The target was the bacterial UPF0235 protein ENN77_00030.

Target sequence (residues cited without a prefix): MLIEVEVRPGSSRRRVFVKDDGTYKVHLHSPPVEGRANAELLQALAKYFNCAKSQIVIKRGQKSRQKQILIED

Starting antibody Fv (heavy chain H: and light chain L:, each numbered sequentially): VH: EVQLVESGGGLVQPGGSLRLSCAASGFTIDDYYIHWVRQAPGKGLEWVAYINADKGTTYYADSVKGRFTISADTSKNTAYLQMNSLRAEDTAVYYCARGPKYVDLDSNVPLGFEYWGQGTLVTVSS VL: DIQMTQSPSSLSASVGDRVTITCRASQSIFQLLAWYQQKPGKAPKLLIYSARYLQSGVPSRFSGSRSGTDFTLTISSLQPEDFATYYCQQTLVPPYTFGQGTKVEIK

Here is the predicted structure of the unmutated complex.
Amino acid sequence: MLIEVEVRPGSSRRRVFVKDDGTYKVHLHSPPVEGRANAELLQALAKYFNCAKSQIVIKRGQKSRQKQILIED
Amino acid sequence: EVQLVESGGGLVQPGGSLRLSCAASGFTIDDYYIHWVRQAPGKGLEWVAYINADKGTTYYADSVKGRFTISADTSKNTAYLQMNSLRAEDTAVYYCARGPKYVDLDSNVPLGFEYWGQGTLVTVSS
Amino acid sequence: DIQMTQSPSSLSASVGDRVTITCRASQSIFQLLAWYQQKPGKAPKLLIYSARYLQSGVPSRFSGSRSGTDFTLTISSLQPEDFATYYCQQTLVPPYTFGQGTKVEIK
């Protein structure tokens, strides 16, 4: 499944929103430091979808708050 | 105490209109999605529609798209289902239910309809 | 739309029996499935969310599991109060479709 994700770093709560257009918004604790926010994003999505982090791949937007993510099931 | 109370059900002829209300208490509907789910007599549950009460955005099942309109009045903490061009197959008990806008990953927030109203019966018959 | 197919449509069992109800999704929904119990004349009650997590106040004899697109609700030792109809619901994307239901009768 290919999803579009907007990342909000530096949040007090980790939250996953399914937006009205079928895209996702993910709030993370991590500051906007590429490696830390991306690592936490994978953990957050793995928890939300109840899958392994290895099933989740950032396809586009490694350095962007707007990401395209592949989640294999 | 979280409560949802539906009202406005009744008997209506085919082609008629009816408006259902879902009055919420114990929470602010702005923070949630309000869903409508119906159940024809002796049949299963059918998801009908939701509203994001804060933004006013909606989604409808194909079976009701173009005929039903869901709305919300946040000042009254109430959602509405306007049903137009009613058909016999719309006969059902109509429930409203509260669904989450998001999952909080640091707490176990249920990803389901935790709270439901008691339902209101709509009968479409000549 | 994602279709949810429940089986069986009804069953009869004795108190103390292990009861299994299945629900199949027409495509992958990951673990995003809820189970509901409905007693006659009442609104549905959430039992299980995200395929396996028990809602607060739900007895531990209820459990949920997943194998691919097949989901299972198990009642380990059926009690008289478990007489009800059970529904699955996919919670991945709207329309948030339900299965057709499984009626459990106690004999």
């Amino acid at each position: 499944m290919l999803i579009e994700v907007e990342v909000r770093p530096g949040s007090s709560r980790r939250r996953v929103f399914v937006k009205d257009d079928g895209t996702y918004k993910v709030h993370l604790h991590s500051p906007p430091v590429e490696g830390r926010a991306n690592a936490e994003l994978l953990q957050a999505l793995a928890k939300y979808f109840n899958c392994a982090k290895s099933q989740i791949v950032i396809k586009r937007g490694q350095k962007s708050r707007q990401k395209q993510i592949l989640i294999e099931d | 105490e979280v409560q949802l109370v539906e009202s406005g059900g009744g008997l209506v002829q085919p082609g008629g209109s009816l408006r259902l209300s879902c009055a919420a208490s114990g929470f602010t509907i702005d923070d949630y999605y309000i869903h409508w789910v119906r159940q024809a007599p002796g049949k299963g549950l059918e998801w009908v529609a939701y509203i994001n009460a804060d933004k006013g955005t909606t989604y409808y099942a194909d079976s009701v798209k173009g005929r039903f309109t869901i709305s919300a009045d946040t000042s009254k903490n109430t959602a509405y289902l306007q049903m137009n061009s009613l058909r016999a197959e719309d006969t059902a008990v109509y429930y409203c239910a509260r669904g989450p806008k998001y999952v909080d990953l640091d707490s176990n927030v249920p990803l389901g309809f935790e709270y439901w109203g008691q339902g209101t019966l709509v009968t479409v018959s000549s | 739309d994602i279709q949810m197919t429940q089986s069986p449509s009804s069953l009869s069992a004795s108190v103390g029996d292990r009861v299994t109800i299945t629900c199949r999704a027409s495509q992958s929904i990951f673990q995003l499935l809820a189970w509901y119990q409905q007693k006659p004349g009442k609104a549905p009650k959430l039992l299980i969310y995200s395929a396996r997590y028990l809602q607060s106040g739900v007895p531990s004899r209820f459990s949920g599991s997943r194998s691919g697109t097949d989901f299972t609700l198990t009642i380990s030792s059926l009690q008289p109060e478990d007489f009800a109809t059970y529904y699955c619901q996919q919670t991945l994307v709207p329309p948030y479709t339900f299965g057709q239901g499984t009626k459990v009768e106690i004999k």

All structures and all gains or losses in binding were computed, and none was checked by experiment.

## Variant 1: H:V103→W

The swap H:V103→W in CDR-H3 left computed binding about the same. Valine had formed a backbone-to-backbone hydrogen bond with target V16 and rested against Y48, and tryptophan did both. Nearby contacts shifted, with H:L105 losing V16 and Y48 but gaining R15. A main-chain bond needs no particular side chain, which may explain why the extra bulk was tolerated. Valine stayed.

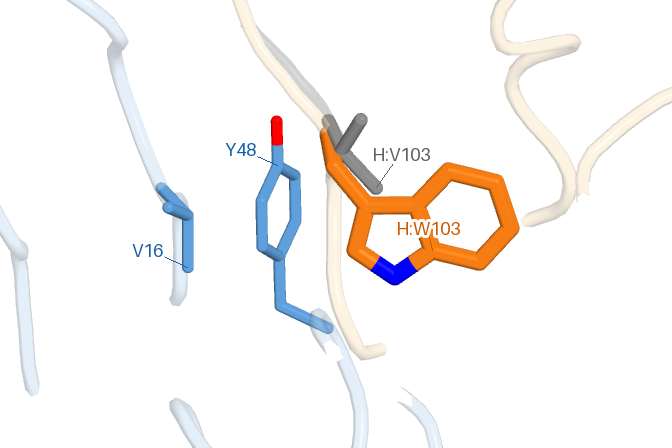
H:V103→W, with the old side chain in gray, the new one in orange and target V16 and Y48 in blue. Here and below, any dashes link polar atoms that lie close in one sampled model; only those that persist from model to model count as bonds in the text.

## Variant 2: H:Y102→R

With H:Y102→R, one position earlier in CDR-H3, the variant scored far below the parent sequence. Tyrosine had lain against target R15 and F17. Arginine kept the F17 contact but brought its positive charge close to that of R15. An aromatic ring can pair favorably with an arginine, so the swap probably traded attraction for repulsion. It was dropped.

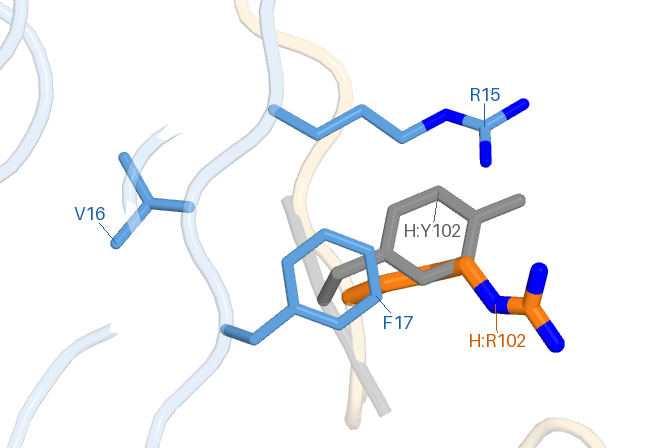
H:Y102→R beside target R15, V16 and F17.

## Variant 3: L:F30→H

The CDR-L1 swap L:F30→H underperformed in silico. Phenylalanine had nestled among target M1, F49, I71 and D73, a mostly hydrophobic group. Histidine lost F49 while keeping the others, and a few contacts elsewhere also disappeared. Its smaller, more polar ring likely suited this patch less well, and phenylalanine was retained.

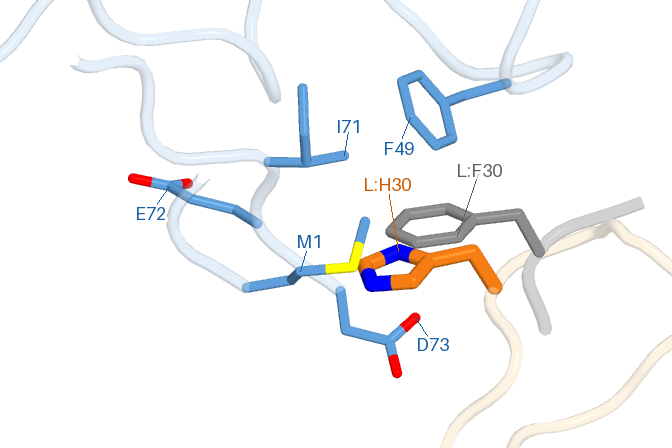
L:F30→H among target M1, F49, I71, E72 and D73.

## Variant 4: L:P94→L

Computed binding went up with L:P94→L in CDR-L3. Proline had made no lasting contact with the target, and leucine only grazed D20. Two hydrogen bonds appeared elsewhere, from H:Y50 to target D20 and from L:Q31 to target N50. The benefit may therefore have been indirect, with the removal of a rigid proline letting the loops settle differently. The swap became part of the parent sequence.

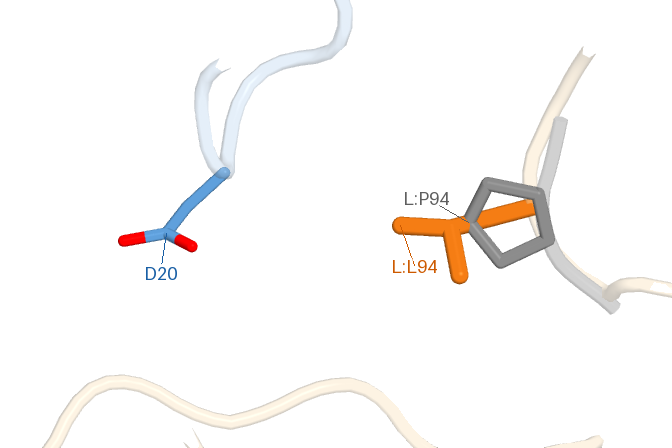
L:P94→L near target D20.

## Variant 5: H:Y102→D

The variant carrying H:Y102→D was predicted to bind far worse than the new parent sequence. Aspartate still touched target F17 but gave up tyrosine's contact with R15, and the hydrogen bond from L:Q31 to target N50 was lost too. Although a negative charge might seem a natural partner for R15, no salt bridge formed. With both charges faring badly here, the broad, neutral ring appeared to be what mattered. Tyrosine stayed.

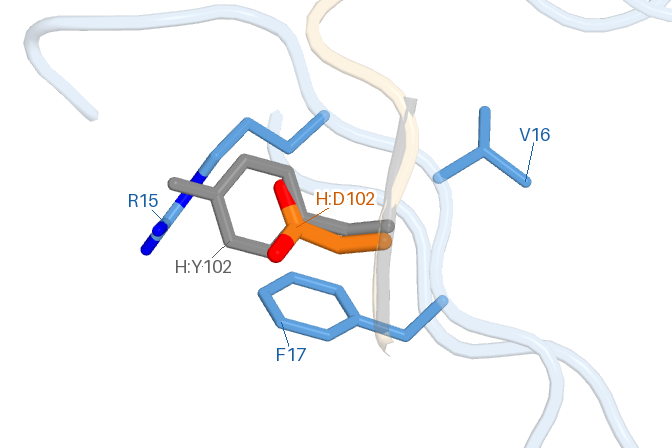
H:Y102→D with target R15, V16 and F17.

## Variant 6: L:F30→R

Placing arginine in CDR-L1, through L:F30→R, lowered computed binding. The new side chain leaned on target F49 and hydrogen-bonded to its backbone, but lost phenylalanine's contacts with M1, I71 and D73. Nearby L:S28 also let go of D73. The added hydrogen bonding apparently could not repay the lost cover over a hydrophobic patch, and the swap was discarded.

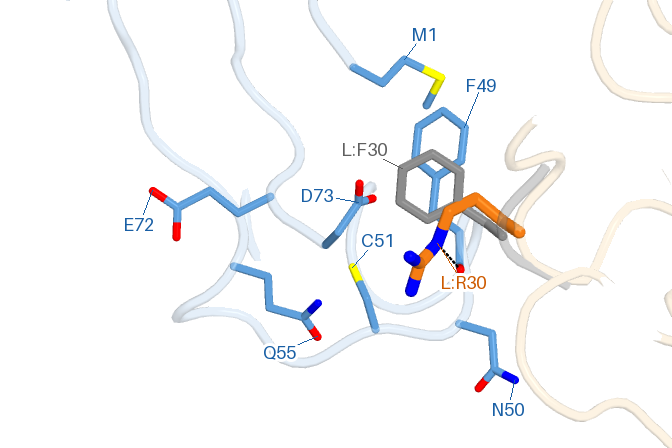
L:F30→R with surrounding target residues, including M1, F49, N50 and D73.

## Variant 7: L:Q31→T

L:Q31→T, at the next CDR-L1 position, scored about level with the parent sequence. Glutamine had both touched target N50 and hydrogen-bonded to it, whereas threonine kept only the touch. That bond seemed to be worth little, as is common when water can satisfy the same polar groups. The parent sequence was unchanged.

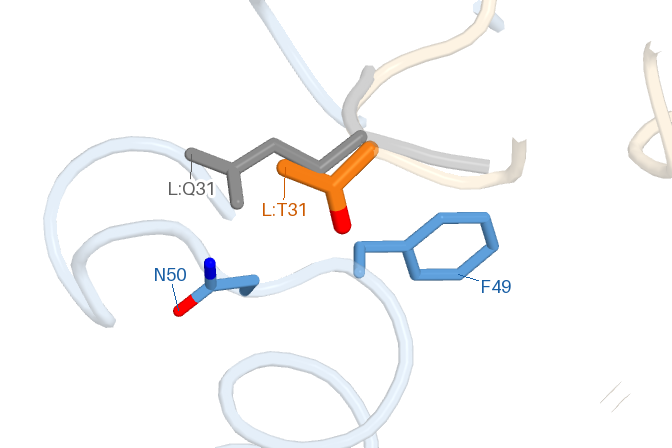
L:Q31→T next to target F49 and N50.

## Variant 8: H:Y102→H

In silico, H:Y102→H underperformed the parent sequence. Histidine sat against target R15 and F17 just as tyrosine had, while elsewhere L:L32 gained contact with target Y48 and L:Q31 lost its hydrogen bond to N50. The local contacts alone did not explain the drop. A smaller, more polar ring may have engaged the same partners less effectively, and the swap was not kept.

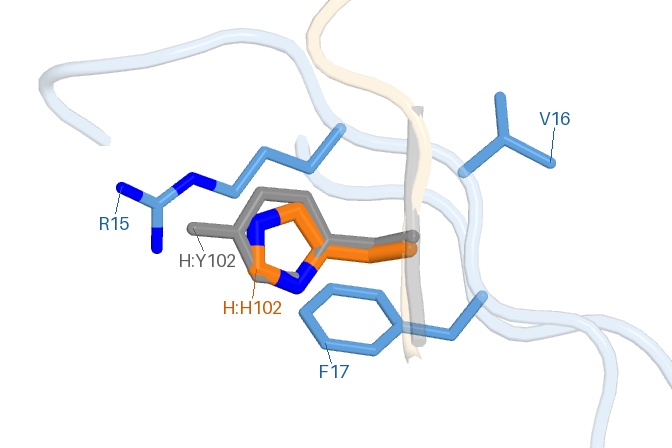
H:Y102→H alongside target R15, V16 and F17.

## Variant 9: H:D54→G

Computed binding held steady after H:D54→G in CDR-H2. Neither aspartate nor glycine made a persistent contact with the target, and the rest of the interface was undisturbed. The side chain probably lay too far away for its removal to matter. Aspartate remained.

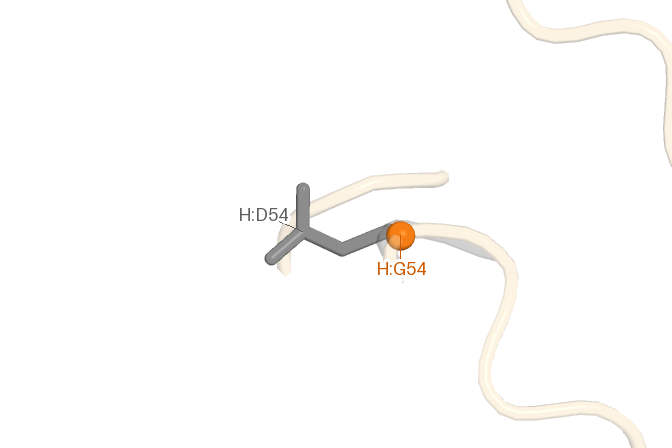
H:D54→G, with no target residue close enough to be drawn.

## Variant 10: H:Y33→K

The CDR-H1 swap H:Y33→K outperformed the parent sequence in silico. Tyrosine had hydrogen-bonded to the backbone of target V18 and to D20. Lysine kept only the V18 bond, so the contacts did not account for the gain. A positive charge near acidic D20 could have offered longer-range attraction, although no salt bridge was seen. The swap was carried forward with L:P94→L.

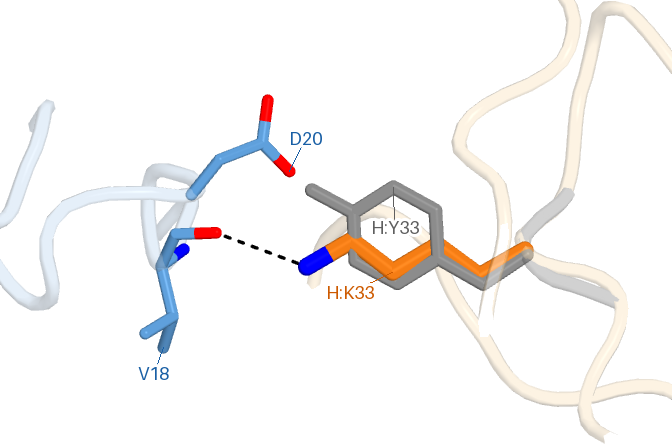
H:Y33→K near target V18 and D20.

## Variant 11: H:K101→W

H:K101→W in CDR-H3 scored below the updated parent sequence. Lysine had only brushed target F17 and V18, and tryptophan brushed F17 alone. Such faint contacts gave no clear reason for the decline. The bulky ring may have disturbed the loop, or the positive charge may have been useful at a distance. Lysine was kept.

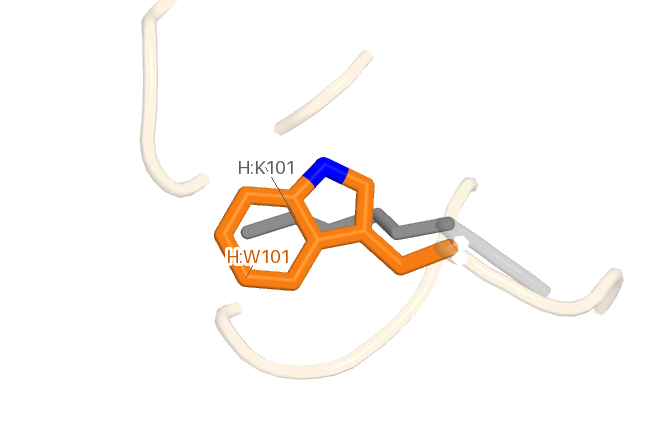
H:K101→W, with no target residue within drawing range.

## Variant 12: L:Q31→S

The L:Q31→S variant was predicted to bind about as well as the parent sequence. Glutamine had rested against target N50, while the shorter serine merely skimmed F49 and N50. As with threonine, the result suggested that little depended on glutamine's reach. This variant was not adopted.

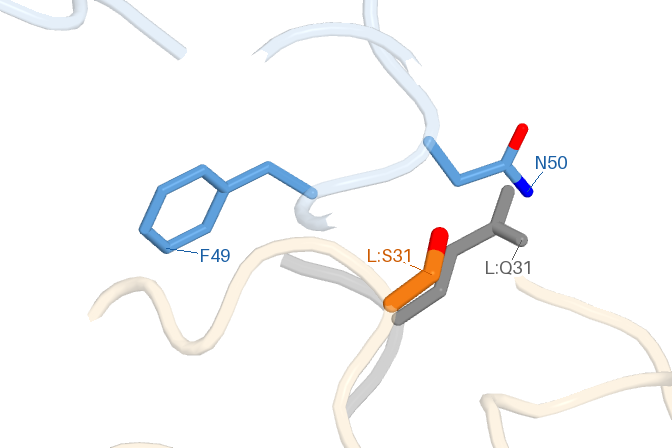
L:Q31→S beside target F49 and N50.

## Variant 13: L:R52→S

In CDR-L2, L:R52→S made no appreciable difference to computed binding. Arginine had made only glancing contact with target N50, and serine made none that lasted. A hydrogen bond appeared between H:Y102 and target R15 without shifting the outcome. The position seemed peripheral, and arginine stayed.

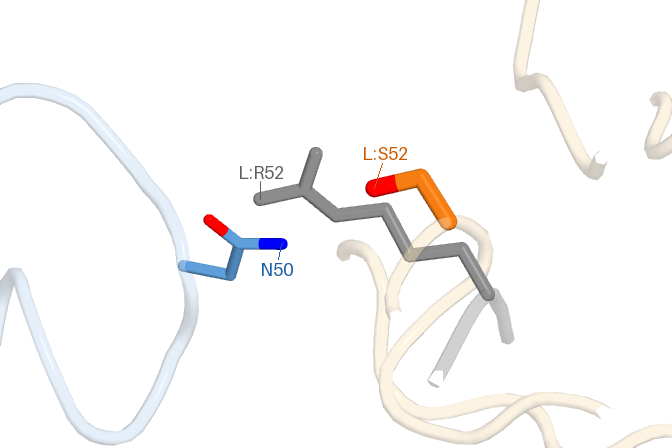
L:R52→S with target N50.

## Variant 14: L:Q31→A

Trimming the side chain with L:Q31→A gave a variant that scored on a par with the parent sequence. Alanine touched target N50 as glutamine had, and L:R52 picked up a hydrogen bond to that residue. Since even a methyl group sufficed, this position apparently needed no polar side chain. The swap was not taken up.

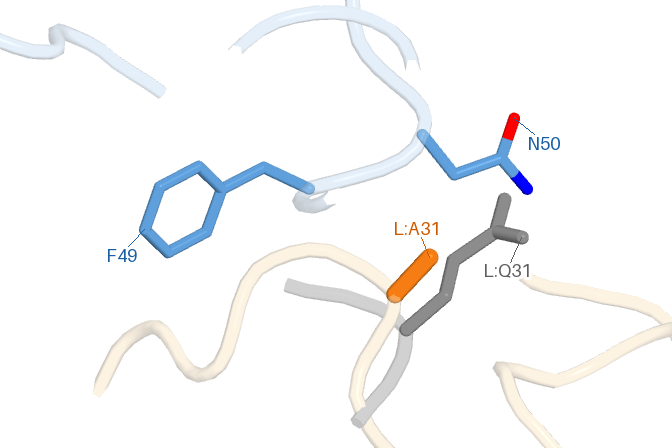
L:Q31→A near target F49 and N50.

## Variant 15: H:Y102→L

Computed binding went down with H:Y102→L. Leucine preserved tyrosine's contacts with target R15 and F17, although H:D106 no longer pressed against R14. Like histidine, leucine cost less than arginine or aspartate but did not match tyrosine. Together, the four swaps suggested that this site preferred a large aromatic face, which hydrophobicity alone could not replace. Tyrosine was retained.

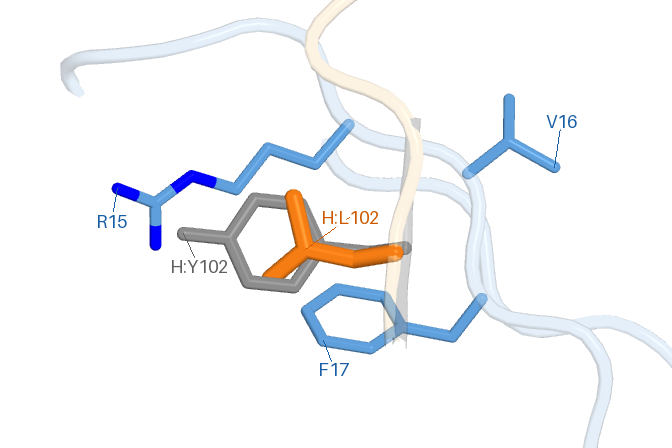
H:Y102→L next to target R15, V16 and F17.

## Variant 16: H:T57→S, H:P100→L, L:Q31→S and L:L32→F

A variant combining H:T57→S in CDR-H2, H:P100→L in CDR-H3, and L:Q31→S and L:L32→F in CDR-L1 scored above the parent sequence. H:S57 kept threonine's hydrogen bond to target D20, and H:L100, like the proline before it, had no stable target contact. L:S31 touched target N50 more lightly than glutamine had, while L:F32 took over leucine's place against Y48 and F49. Elsewhere, L:F30 reached target E72 and L:L92 reached F49, while H:D106 lost some contact with R14.

Phenylalanine may have fitted the target's two aromatic rings better, and removing proline may have relaxed CDR-H3. Only L:Q31→S had been tried alone, with no clear effect, so no single swap could be credited. All four were kept.

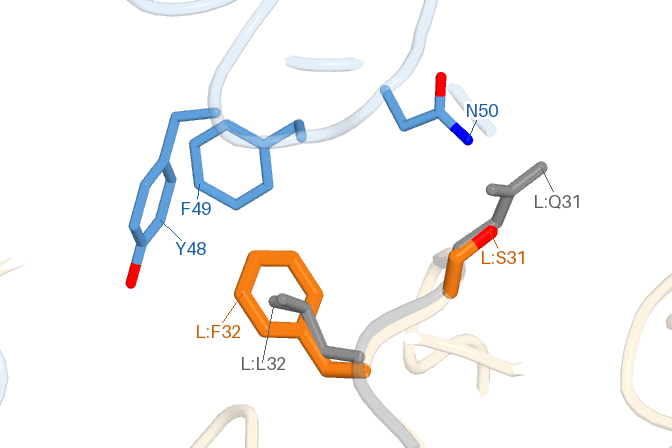
L:L32→F and L:Q31→S with target Y48, F49 and N50.

## The resulting design

Variant 16 was the best overall, carrying H:Y33→K, H:T57→S, H:P100→L, L:Q31→S, L:L32→F and L:P94→L. It was predicted to bind far better than the starting Fv, and its interface was modelled with confidence.

Final sequence: VH: EVQLVESGGGLVQPGGSLRLSCAASGFTIDDYKIHWVRQAPGKGLEWVAYINADKGSTYYADSVKGRFTISADTSKNTAYLQMNSLRAEDTAVYYCARGLKYVDLDSNVPLGFEYWGQGTLVTVSS VL: DIQMTQSPSSLSASVGDRVTITCRASQSIFSFLAWYQQKPGKAPKLLIYSARYLQSGVPSRFSGSRSGTDFTLTISSLQPEDFATYYCQQTLVLPYTFGQGTKVEIK

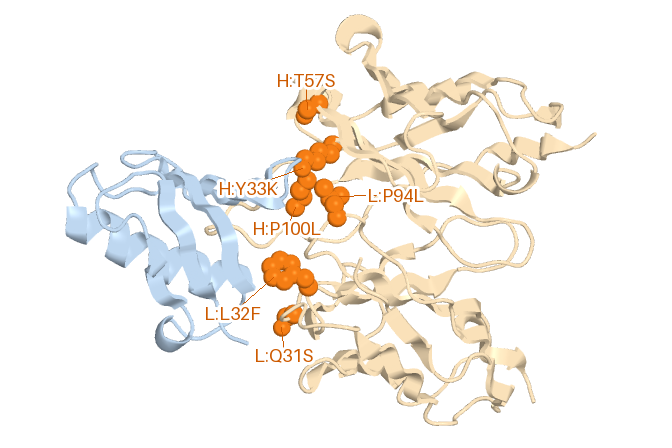
The whole final complex, with the target in pale blue, the binder in pale orange and the side chains that differ from the start as orange spheres.

## What the predictions favored

In the final model, CDR-H3 held the target through main-chain hydrogen bonds from H:V103 to V16 and from H:L105 to R14, with that leucine also tucked against V16, A44, K47 and Y48. Acidic H:D104 and H:D106 formed salt bridges with target R13 and R14, though positions H:104 to H:106 were never varied. At H:102, the predictions favored a large, neutral aromatic ring against R15 and F17.

On the light chain, the favored design covered target M1, Y48, F49 and I71 with hydrophobic L:F30, L:F32 and L:L92, while L:S28 and L:R66 gave D73 polar partners. Around target V18 and D20, it offered lysine at H:33 and hydroxyl groups at H:50 and H:57, with leucine preferred over proline at L:94.

The predictions argued against charged or smaller side chains at H:102, histidine or arginine at L:30, and tryptophan at H:101, and were indifferent to the single swaps tried at L:31, L:52, H:54 and H:103. Overall, they favored preserving H:Y102 and L:F30 and seeking gains at the positions around those anchors.